The target was a carboxyltransferase domain-containing protein from Pseudomonadota.

Target sequence: MPKAYLLSDRAIQIDWATSVYPTELALFREELIQSFETQDWPVCQCVQTDQSITVLFENSIVVTGRCEALLDQLDRTLTKLGKVRMDANKPGCHHHIVVHYGGVAGQDLDWLAGQTGLSPTEVIDLHSSIIYTVQFLGFLPGFAYLTGLPKQLQFPRRETPRPRVPAGTLAIAAHYCAVYPWESPGGWHLMGHVEQVLFDPERTDQEGHSLFKAGDTVQFIRADHA

Starting nanobody sequence: DVQLVESGGGLVQAGGSLGLSCAASGTIRNIQMMGWYRQAPGKQREMVATSDRNGDTEYADSAKGRFTISRDNAKNTVYLQMNSLKPEDTAVYYCNYLIRLGIAFEPAYWGQGTQVTVSS

Predicted complex (target, then binder):
């Protein structure tokens, strides 16, 4: 059974413990959307990865009271749809990822230091001391949401996103960190640059296009300590 | 699902003009930023122009003075007027709508792209 929970006042996350066959997950996603529409829940978007589905609603109707009813409906819908076939459960890989913290790529390091009362070096030490877990892959191909960010570093994304975040930028927001796989707009707080290729659309082997898979672990290594 | 569809691309001679538009196939809410990005053969995708929810615009240096981004909020449509086109502007142009979702998530819609080719 997948795990369903609130990501925000407008979003529900559904996570499978292991990868699922993409076509079966896509069929599940379509049935889920149909179920919500039949029950008059105003779904705005429904996004999937190989292990997750994120449901975005038009407004904050998932707030107190209605949220419990929605989660109950979700449980009934998951039961009705039955099991989605899953890949064999495999232990996650552990990755060491070299980061060039600070500089142009880490534009927000001084801001983070100011918000935390730590020096920039202490912020780097705190961030790099953690073993992160890949919780799910996001909306951008190869964008992996890593959990484990220390509470001291947990801040909301910027009110105004940057129009250009370069590929390879390490960034944090709320309890997540991630590395941007493509140049894109974004409002996460920028900490540094990763030179390693995390997403390769031409890759066709068994691991697919993304280096990170849900359940993997990641440790970031400072380039001058590597 | 909502899709973004770009239109207006094509072949044009250097010095010419093209207007691109991008429309959504359905309703998209909480749009924080609309923008145009491009990818030339053998190069990485790069920002061309953006317009945020306050109407503030930003342009790549290569586009300043030649390109103008505009939007029709009633239609959730974004436009890019490209004047004085150069062969270096040859690329696939993608539109992007960035969504604000809670305190962390910024889901984005990307179009499939429209080809712009500028001949000498």
């Amino acid at each position: 059974m997948p795990k369903a929970y609130l990501l925000s006042d407008r979003a529900i996350q559904i996570d499978w413990a292991t990868s699922v066959y993409p076509t079966e997950l896509a069929l599940f996603r379509e049935e889920l959307i149909q179920s919500f529409e039949t029950q008059d829940w105003p779904v705005c978007q429904c996004v999937q990865t190989d292990q997750s589905i994120t449901v975005l609603f038009e407004n904050s109707i998932v707030v107190t009271g209605r949220c419990e009813a929605l989660l109950d409906q979700l449980d009934r819908t998951l039961t009705k749809l039955g099991k989605v076939r899953m890949d064999a459960n495999k232990p996650g890989c552990h990755h060491h990822i070299v980061v060039h913290y600070g500089g142009v790529a880490g534009q927000d390091l001084d801001w983070l230091a100011g918000q935390t009362g730590l020096s920039p070096t202490e912020v780097i030490d705190l961030h790099s001391s953690i073993i992160y877990t890949v919780q799910f892959l996001g909306f951008l191909p190869g964008f992996a949401y890593l959990t484990g960010l220390p509470k001291q570093l947990q801040f909301p994304r910027r009110e105004t996103p940057r129009p250009r975040v370069p590929a390879g930028t390490l960034a944090i927001a709320a309890h997540y960190c991630a590395v941007y796989p493509w140049e894109s707009p974004g409002g996460w707080h920028l900490m540094g640059h990763v030179e390693q290729v995390l997403f390769d659309p031409e890759r066709t082997d068994q691991e697919g296009h993304s280096l990170f898979k849900a359940g993997d672990t990641v440790q970031f290594i400072r380039a001058d300590h590597a | 699902d909502v899709q973004l569809v770009e239109s207006g691309g094509g072949l044009v001679q250097a010095g010419g003009s093209l207007g691109l538009s991008c429309a959504a196939s359905g309703t998209i809410r909480n749009i924080q930023m609309m923008g145009w990005y491009r990818q030339a053969p053998g190069k990485q995708r790069e920002m061309v122009a953006t317009s945020d929810r306050n109407g503030d615009t930003e342009y790549a240096d290569s586009a300043k003075g030649r390109f103008t981004i505009s939007r029709d909020n009633a239609k959730n449509t974004v436009y890019l007027q490209m004047n004085s086109l150069k062969p270096e502007d040859t690329a696939v142009y993608y539109c992007n709508y960035l969504i604000r979702l809670g305190i962390a998530f910024e889901p984005a819609y990307w179009g499939q792209g429209t080809q712009v080719t500028v001949s000498s």

All structures and binding effects here were computed, not measured, and may be mistaken.

The first variant made the CDR3 substitution L98→F in the starting design. In its presence, predicted binding to the target appeared greatly diminished. L98 had rested against target P161 and P185, but the variant could not be placed reliably. The larger ring may have been hard to accommodate in this sequence background. The starting design stayed the running best.

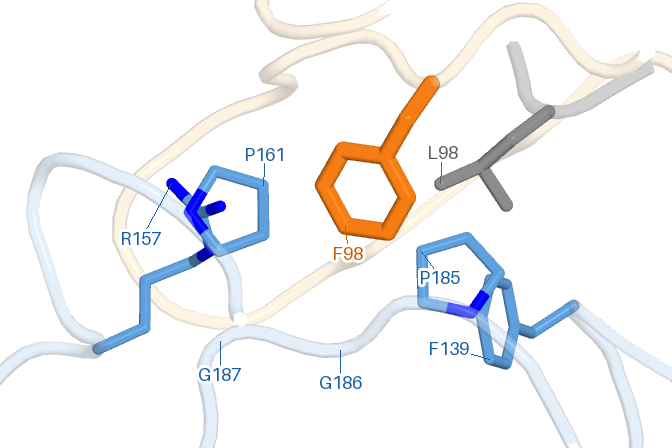
Binder L98→F near target F139, P161 and P185, with the old side chain in gray, the new one in orange and target residues in blue. In every panel, a dashed line is a polar contact in that particular model; the text follows the consensus of the predictions, so the two can differ.

Note on P107→Q, also in CDR3: it weakened predicted affinity. P107 had lain against target F139, and the glutamine variant had no dependable pose. Trading a rigid, nonpolar ring for a flexible amide may have loosened the loop when nothing else changed. The variant was set aside.

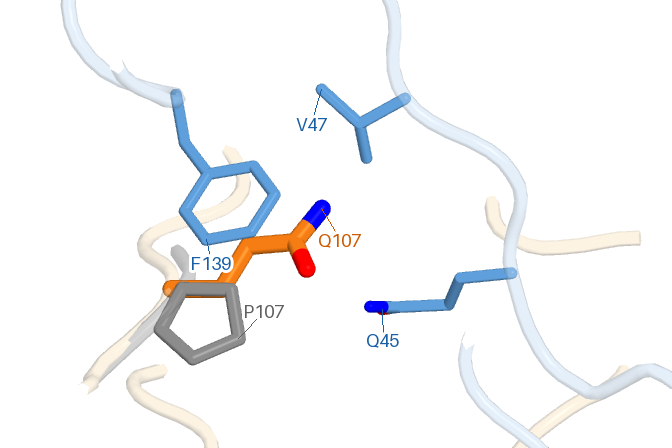
Binder P107→Q laid onto the earlier design's pose, beside target Q45, V47 and F139.

For N54→D + N96→V + R100→Y, the direction of predicted binding was steeply downward. N54, in CDR2, had made no steady contact. In CDR3, N96 had touched target P185, and R100 had sat against the like-charged target R157. With no trustworthy pose, the loss could not be traced to any one substitution, and the running best was unchanged.

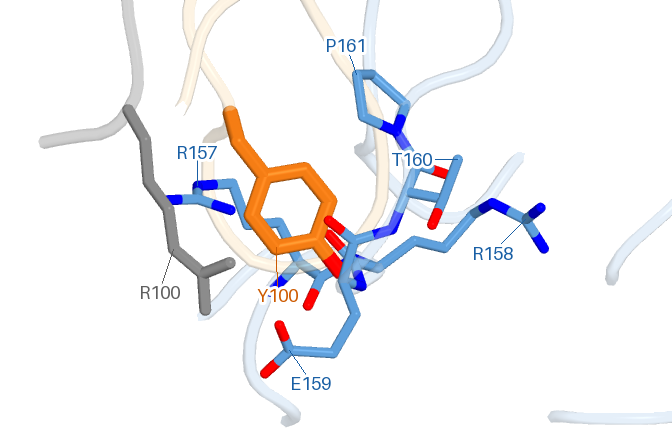
Binder R100→Y laid onto the earlier design's pose, along target R157 to P161.

With R100→Y + A104→V, both in CDR3, modelled binding appeared diminished. A104 had touched target A173 and hydrogen-bonded through its backbone to target W188. Removing the positive charge beside target R157 was evidently not enough to make this pair favorable, though the variant's placement was too uncertain to show why. It was not kept.

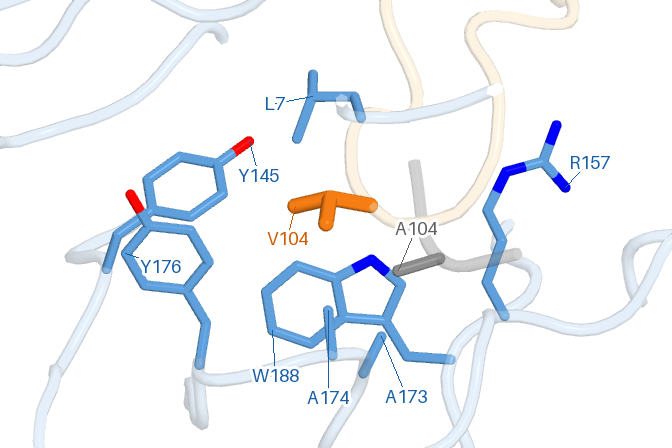
Binder A104→V among target A173, A174, Y176 and W188.

Note on A104→V + P107→Q: the pair sharply weakened predicted affinity. The original residues had met target A173, W188 and F139, and no reliable contacts could be assigned to their replacements. Altering two nearby contact points may have disturbed how CDR3 sat. The starting design remained the running best.

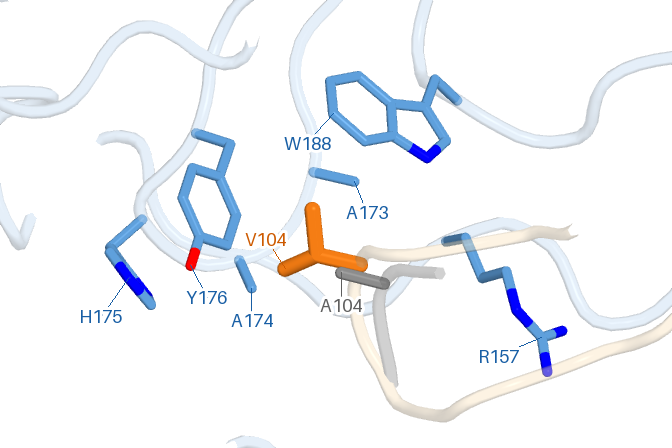
Binder A104→V laid onto the earlier design's pose, near target A173, Y176 and W188.

For N96→V + R100→Y + P107→Q, predicted binding moved upward. V96 kept the contact with target P185. Y100 lay along target R157, E159 and P161 and hydrogen-bonded to the backbone of target R158, replacing a like-charge pairing with a neutral ring. Q107 exchanged the contact with target F139 for packing and a hydrogen bond with target Q45, while framework Y37 gained contact with target E183.

Charge relief and the new hydrogen bonds plausibly helped. However, each substitution had already appeared in a losing variant, so the gain belonged to the combination. All three were carried forward as the running best.

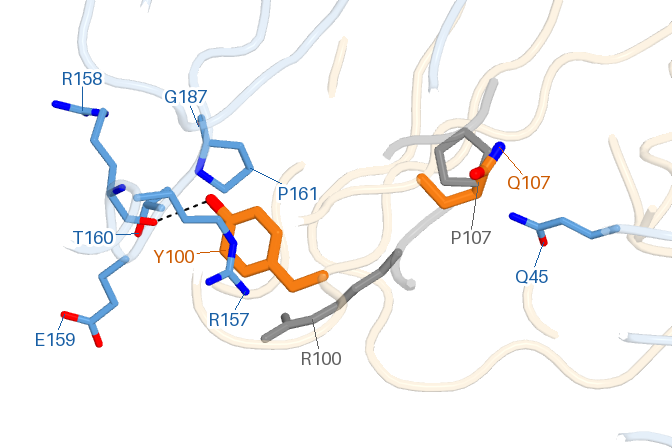
Binder R100→Y and P107→Q with target Q45, R157, R158, E159 and P161.

In the presence of L101→Q + Y109→L, both in CDR3, predicted binding appeared essentially unaffected. L101 had only grazed target R157, whereas Q101 hydrogen-bonded to it through the binder backbone. Y109 had no steady contact in the running best, and L109 just brushed target Q45. Elsewhere, binder A104 gained a backbone hydrogen bond to target R157 as binder I103 lost one, suggesting that gains and losses roughly cancelled. The pair was not adopted.

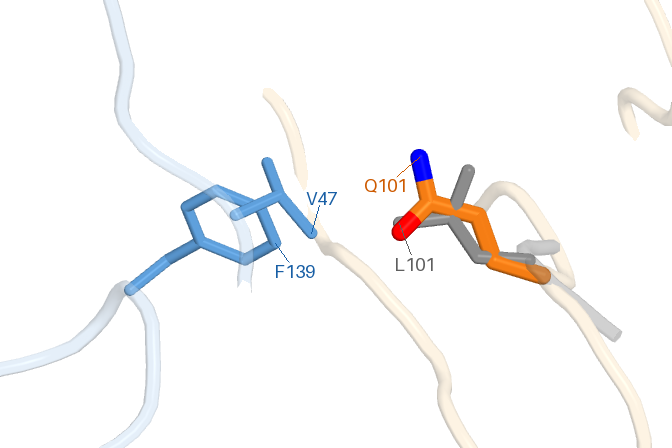
Binder L101→Q, shown with target V47 and F139.

Note on F105→I in CDR3: it left predicted affinity about as it was. F105 had nestled against target F136, Y145 and Y176. In a shifted pose, I105 kept the first two partners and added a backbone hydrogen bond to target R157. This aromatic patch seemed to accept another hydrophobic side chain, but the running best retained F105.

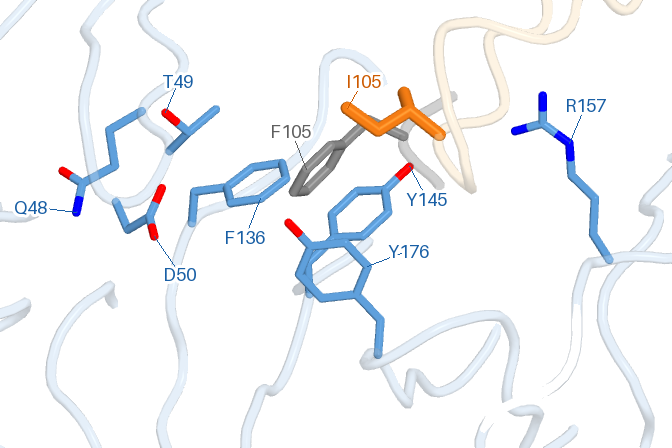
Binder F105→I near target F136, Y145, R157 and Y176.

For M33→G + R53→Y + L98→M, computed binding fell steeply. M33, in CDR1, had covered target P161, R162 and P163, and L98 had touched target F139, P161 and P185. R53, in CDR2, had no steady partner. The variant gave no credible pose and was dropped. Glycine would have stripped nonpolar surface from the target's prolines, although its effect was not isolated.

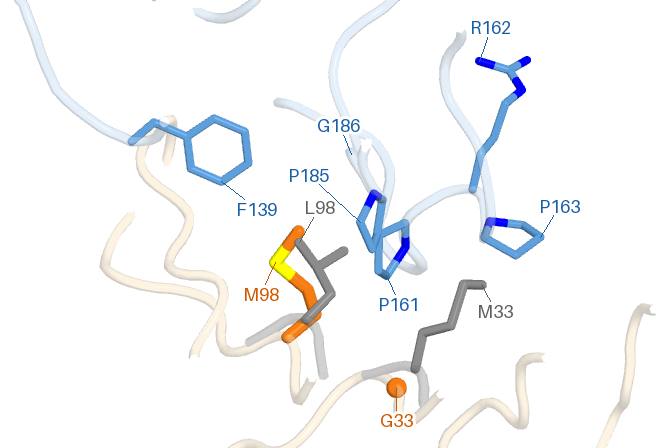
Binder L98→M and M33→G beside target F139, P161, P163 and P185.

With D52→E + L98→Q + A104→D, predicted binding appeared greatly diminished. D52, in CDR2, had only skimmed target T160, while L98 and A104 had occupied largely nonpolar sites, the latter beside target A173. The new contacts could not be resolved, but burying an amide and a carboxylate at those sites would probably have been costly. The running best stood.

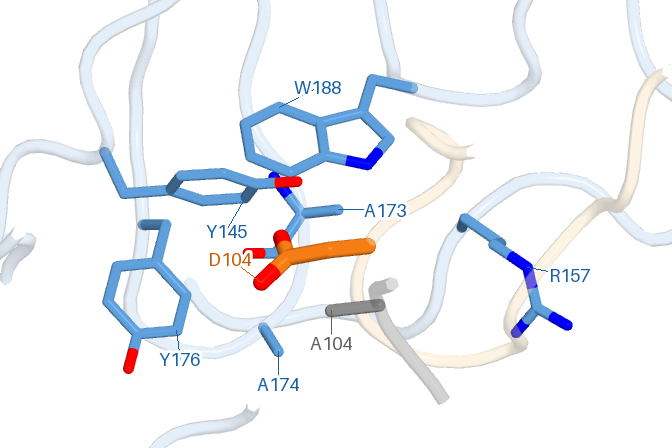
Binder A104→D laid onto the earlier design's pose, near target A173, A174, Y176 and W188.

Note on Y100→T + E106→M + Y109→W, all in CDR3: the set severely weakened modelled affinity. The pose shifted, and of the tyrosine's partners T100 retained only target R157. E106 had touched target F139, R157 and G186 and hydrogen-bonded to the backbone of target G187. M106 met target R157 and P161 without that bond, and W109 scarcely reached target Q45. Losing the glutamate's polar anchor was one plausible cause. None of the three was kept.

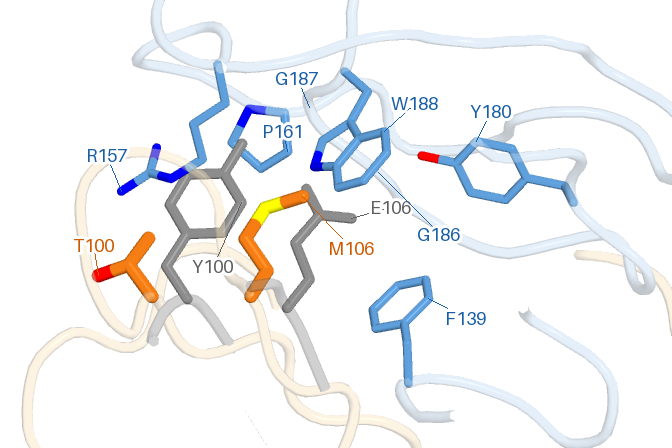
Binder E106→M and Y100→T with target R157, P161, G186 and G187.

For M33→Y alone, the predicted direction was sharply downward. Y33 hydrogen-bonded to the backbone of target P163 and touched target P163 and P185, but gave up methionine's contacts with target P161 and R162. The pose moved, and binder V96 lost target P185. The rigid ring probably fitted this surface less well than a flexible chain, despite the added hydrogen bond. M33 was retained.

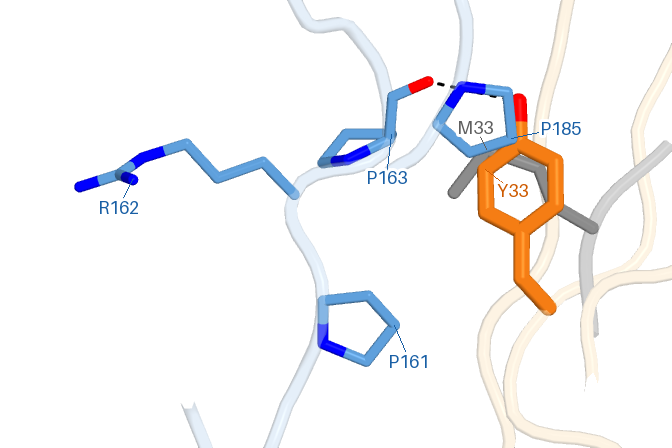
Binder M33→Y beside target P161, R162, P163 and P185.

In the presence of N54→L + G102→N + A108→D, computed binding appeared much diminished. N54 had lightly touched target T160. In CDR3, the G102 backbone had hydrogen-bonded to target R157, and A108 had leaned on target F139. No reliable pose emerged. The loop may have needed glycine's backbone freedom, or a charge may have been unwelcome beside the aromatic ring. The variant was discarded.

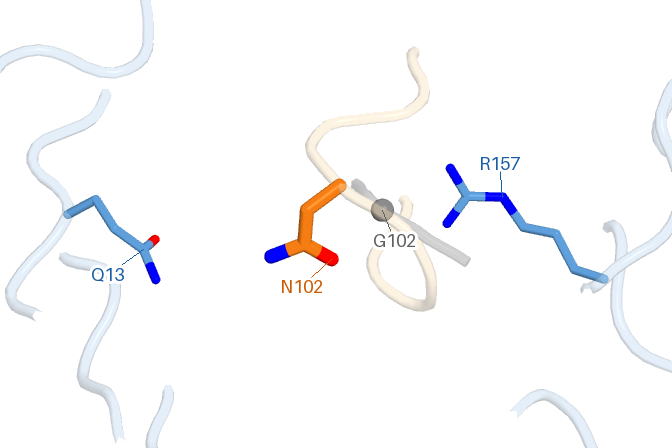
Binder G102→N with target Q13 and R157.

Note on Q32→E in CDR1: it weakened predicted affinity. E32 kept the contact with target P161 and formed a salt bridge with target R157, as did binder E106. Meanwhile, binder Y100 lost its hydrogen bond to target R158 and its packing against target E159 and P161. The new charge pairs apparently did not repay those losses, and Q32 stayed.

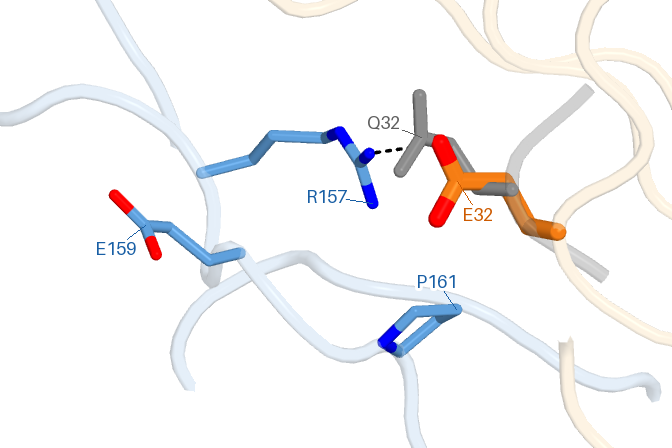
Binder Q32→E near target R157, E159 and P161.

For L98→F + A104→V, the direction of predicted binding was upward. F98 kept leucine's contacts with target F139, P161 and P185 and added target G186. V104 preserved the backbone hydrogen bond to target W188 and extended its packing from target A173 to A174, Y176 and W188. Fuller nonpolar packing seemed to outweigh losses elsewhere, including the contact of binder V96 with target P185.

Both substitutions had featured in losing variants of the starting design, so their value probably depended on each other or on the substitutions already adopted. The pair joined the running best.

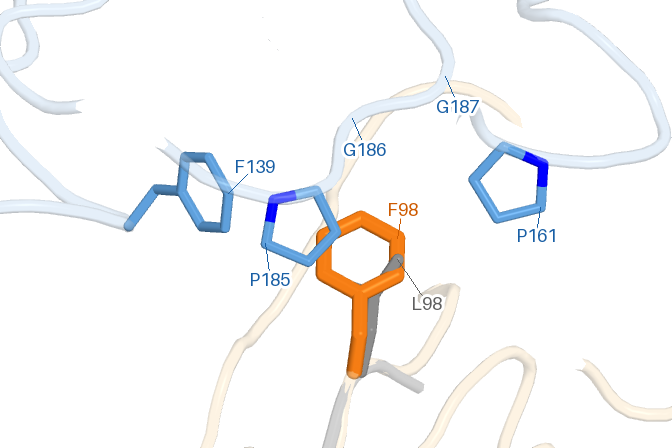
Binder L98→F near target F139, P161, P185 and G186, with the old binder laid onto the new pose.

With Y100→P, modelled binding appeared enhanced. Y100 had touched target R157, P161 and G187 and hydrogen-bonded to the backbone of target R158. P100 hardly reached target R157, so its own contacts did not explain the gain. Nearby, binder I103 gained packing against target P156 and recovered a backbone-to-backbone hydrogen bond with target R157. Proline may have held CDR3 in a favorable shape. This variant became the running best, although binder D1 now sat near the like-charged target E37.

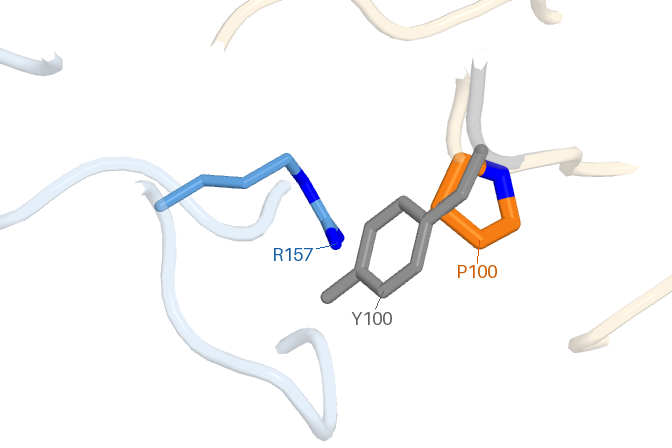
Binder Y100→P beside target R157, with the old binder laid onto the new pose.

Note on M34→S + F105→H: the pair greatly weakened predicted affinity. Neither residue at CDR1 position 34 made steady contact with the target. H105 still met target L7, F136 and Y145 but lost phenylalanine's contacts with target A11, L56 and Y176. The salt bridge from binder E106 to target R157 also disappeared. Histidine may have been too polar for the patch, or serine may have unsettled the nanobody's core. Neither was carried forward.

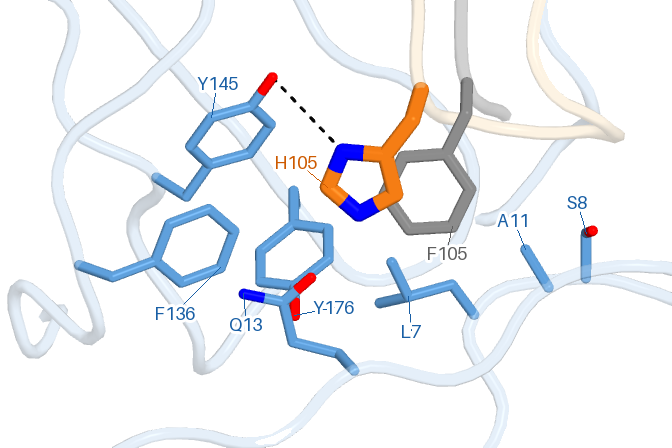
Binder F105→H among target L7, A11, F136, Y145 and Y176.

The best design overall carried N96→V + L98→F + R100→P + A104→V + P107→Q. It was predicted to bind far better than the starting design, with moderate confidence in the modelled interface.

Final sequence: DVQLVESGGGLVQAGGSLGLSCAASGTIRNIQMMGWYRQAPGKQREMVATSDRNGDTEYADSAKGRFTISRDNAKNTVYLQMNSLKPEDTAVYYCVYFIPLGIVFEQAYWGQGTQVTVSS

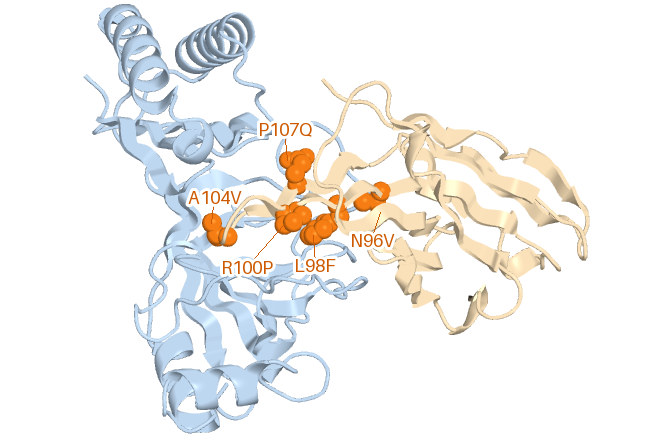
The final complex, with the target in pale blue, the binder in pale orange and the side chains that differ from the start as orange spheres.

The predictions favored a binder that laid nonpolar CDR3 side chains on the target's prolines and aromatic rings. Binder F98 covered target F139, P161 and P185, and binder V104 fitted against target A173, A174 and Y176, although these two helped only when added together to an already altered loop. Position 105 suited a hydrophobic residue, either phenylalanine or isoleucine, against target F136 and Y145. Outside CDR3, the flexible M33 suited target P161 and P163, with framework Y37, M47 and W110 extending the interface.

The favored polar contacts included backbone hydrogen bonds from binder I103 to target R157 and from binder V104 to target W188, along with a glutamate at 106 that engaged target R157 and G187. Position 100 did best as an uncharged residue, with proline preferred to tyrosine, probably for loop shape. V96 and Q107 were supported only as part of a combination.

The predictions argued against tyrosine at binder position 33 and glutamate at 32, even though each added a polar bond. Less certainly, because they were tried in groups, they also disfavored glycine at 33, polar or charged residues at 98, 104, 105 and 108, and the replacement of G102 or E106.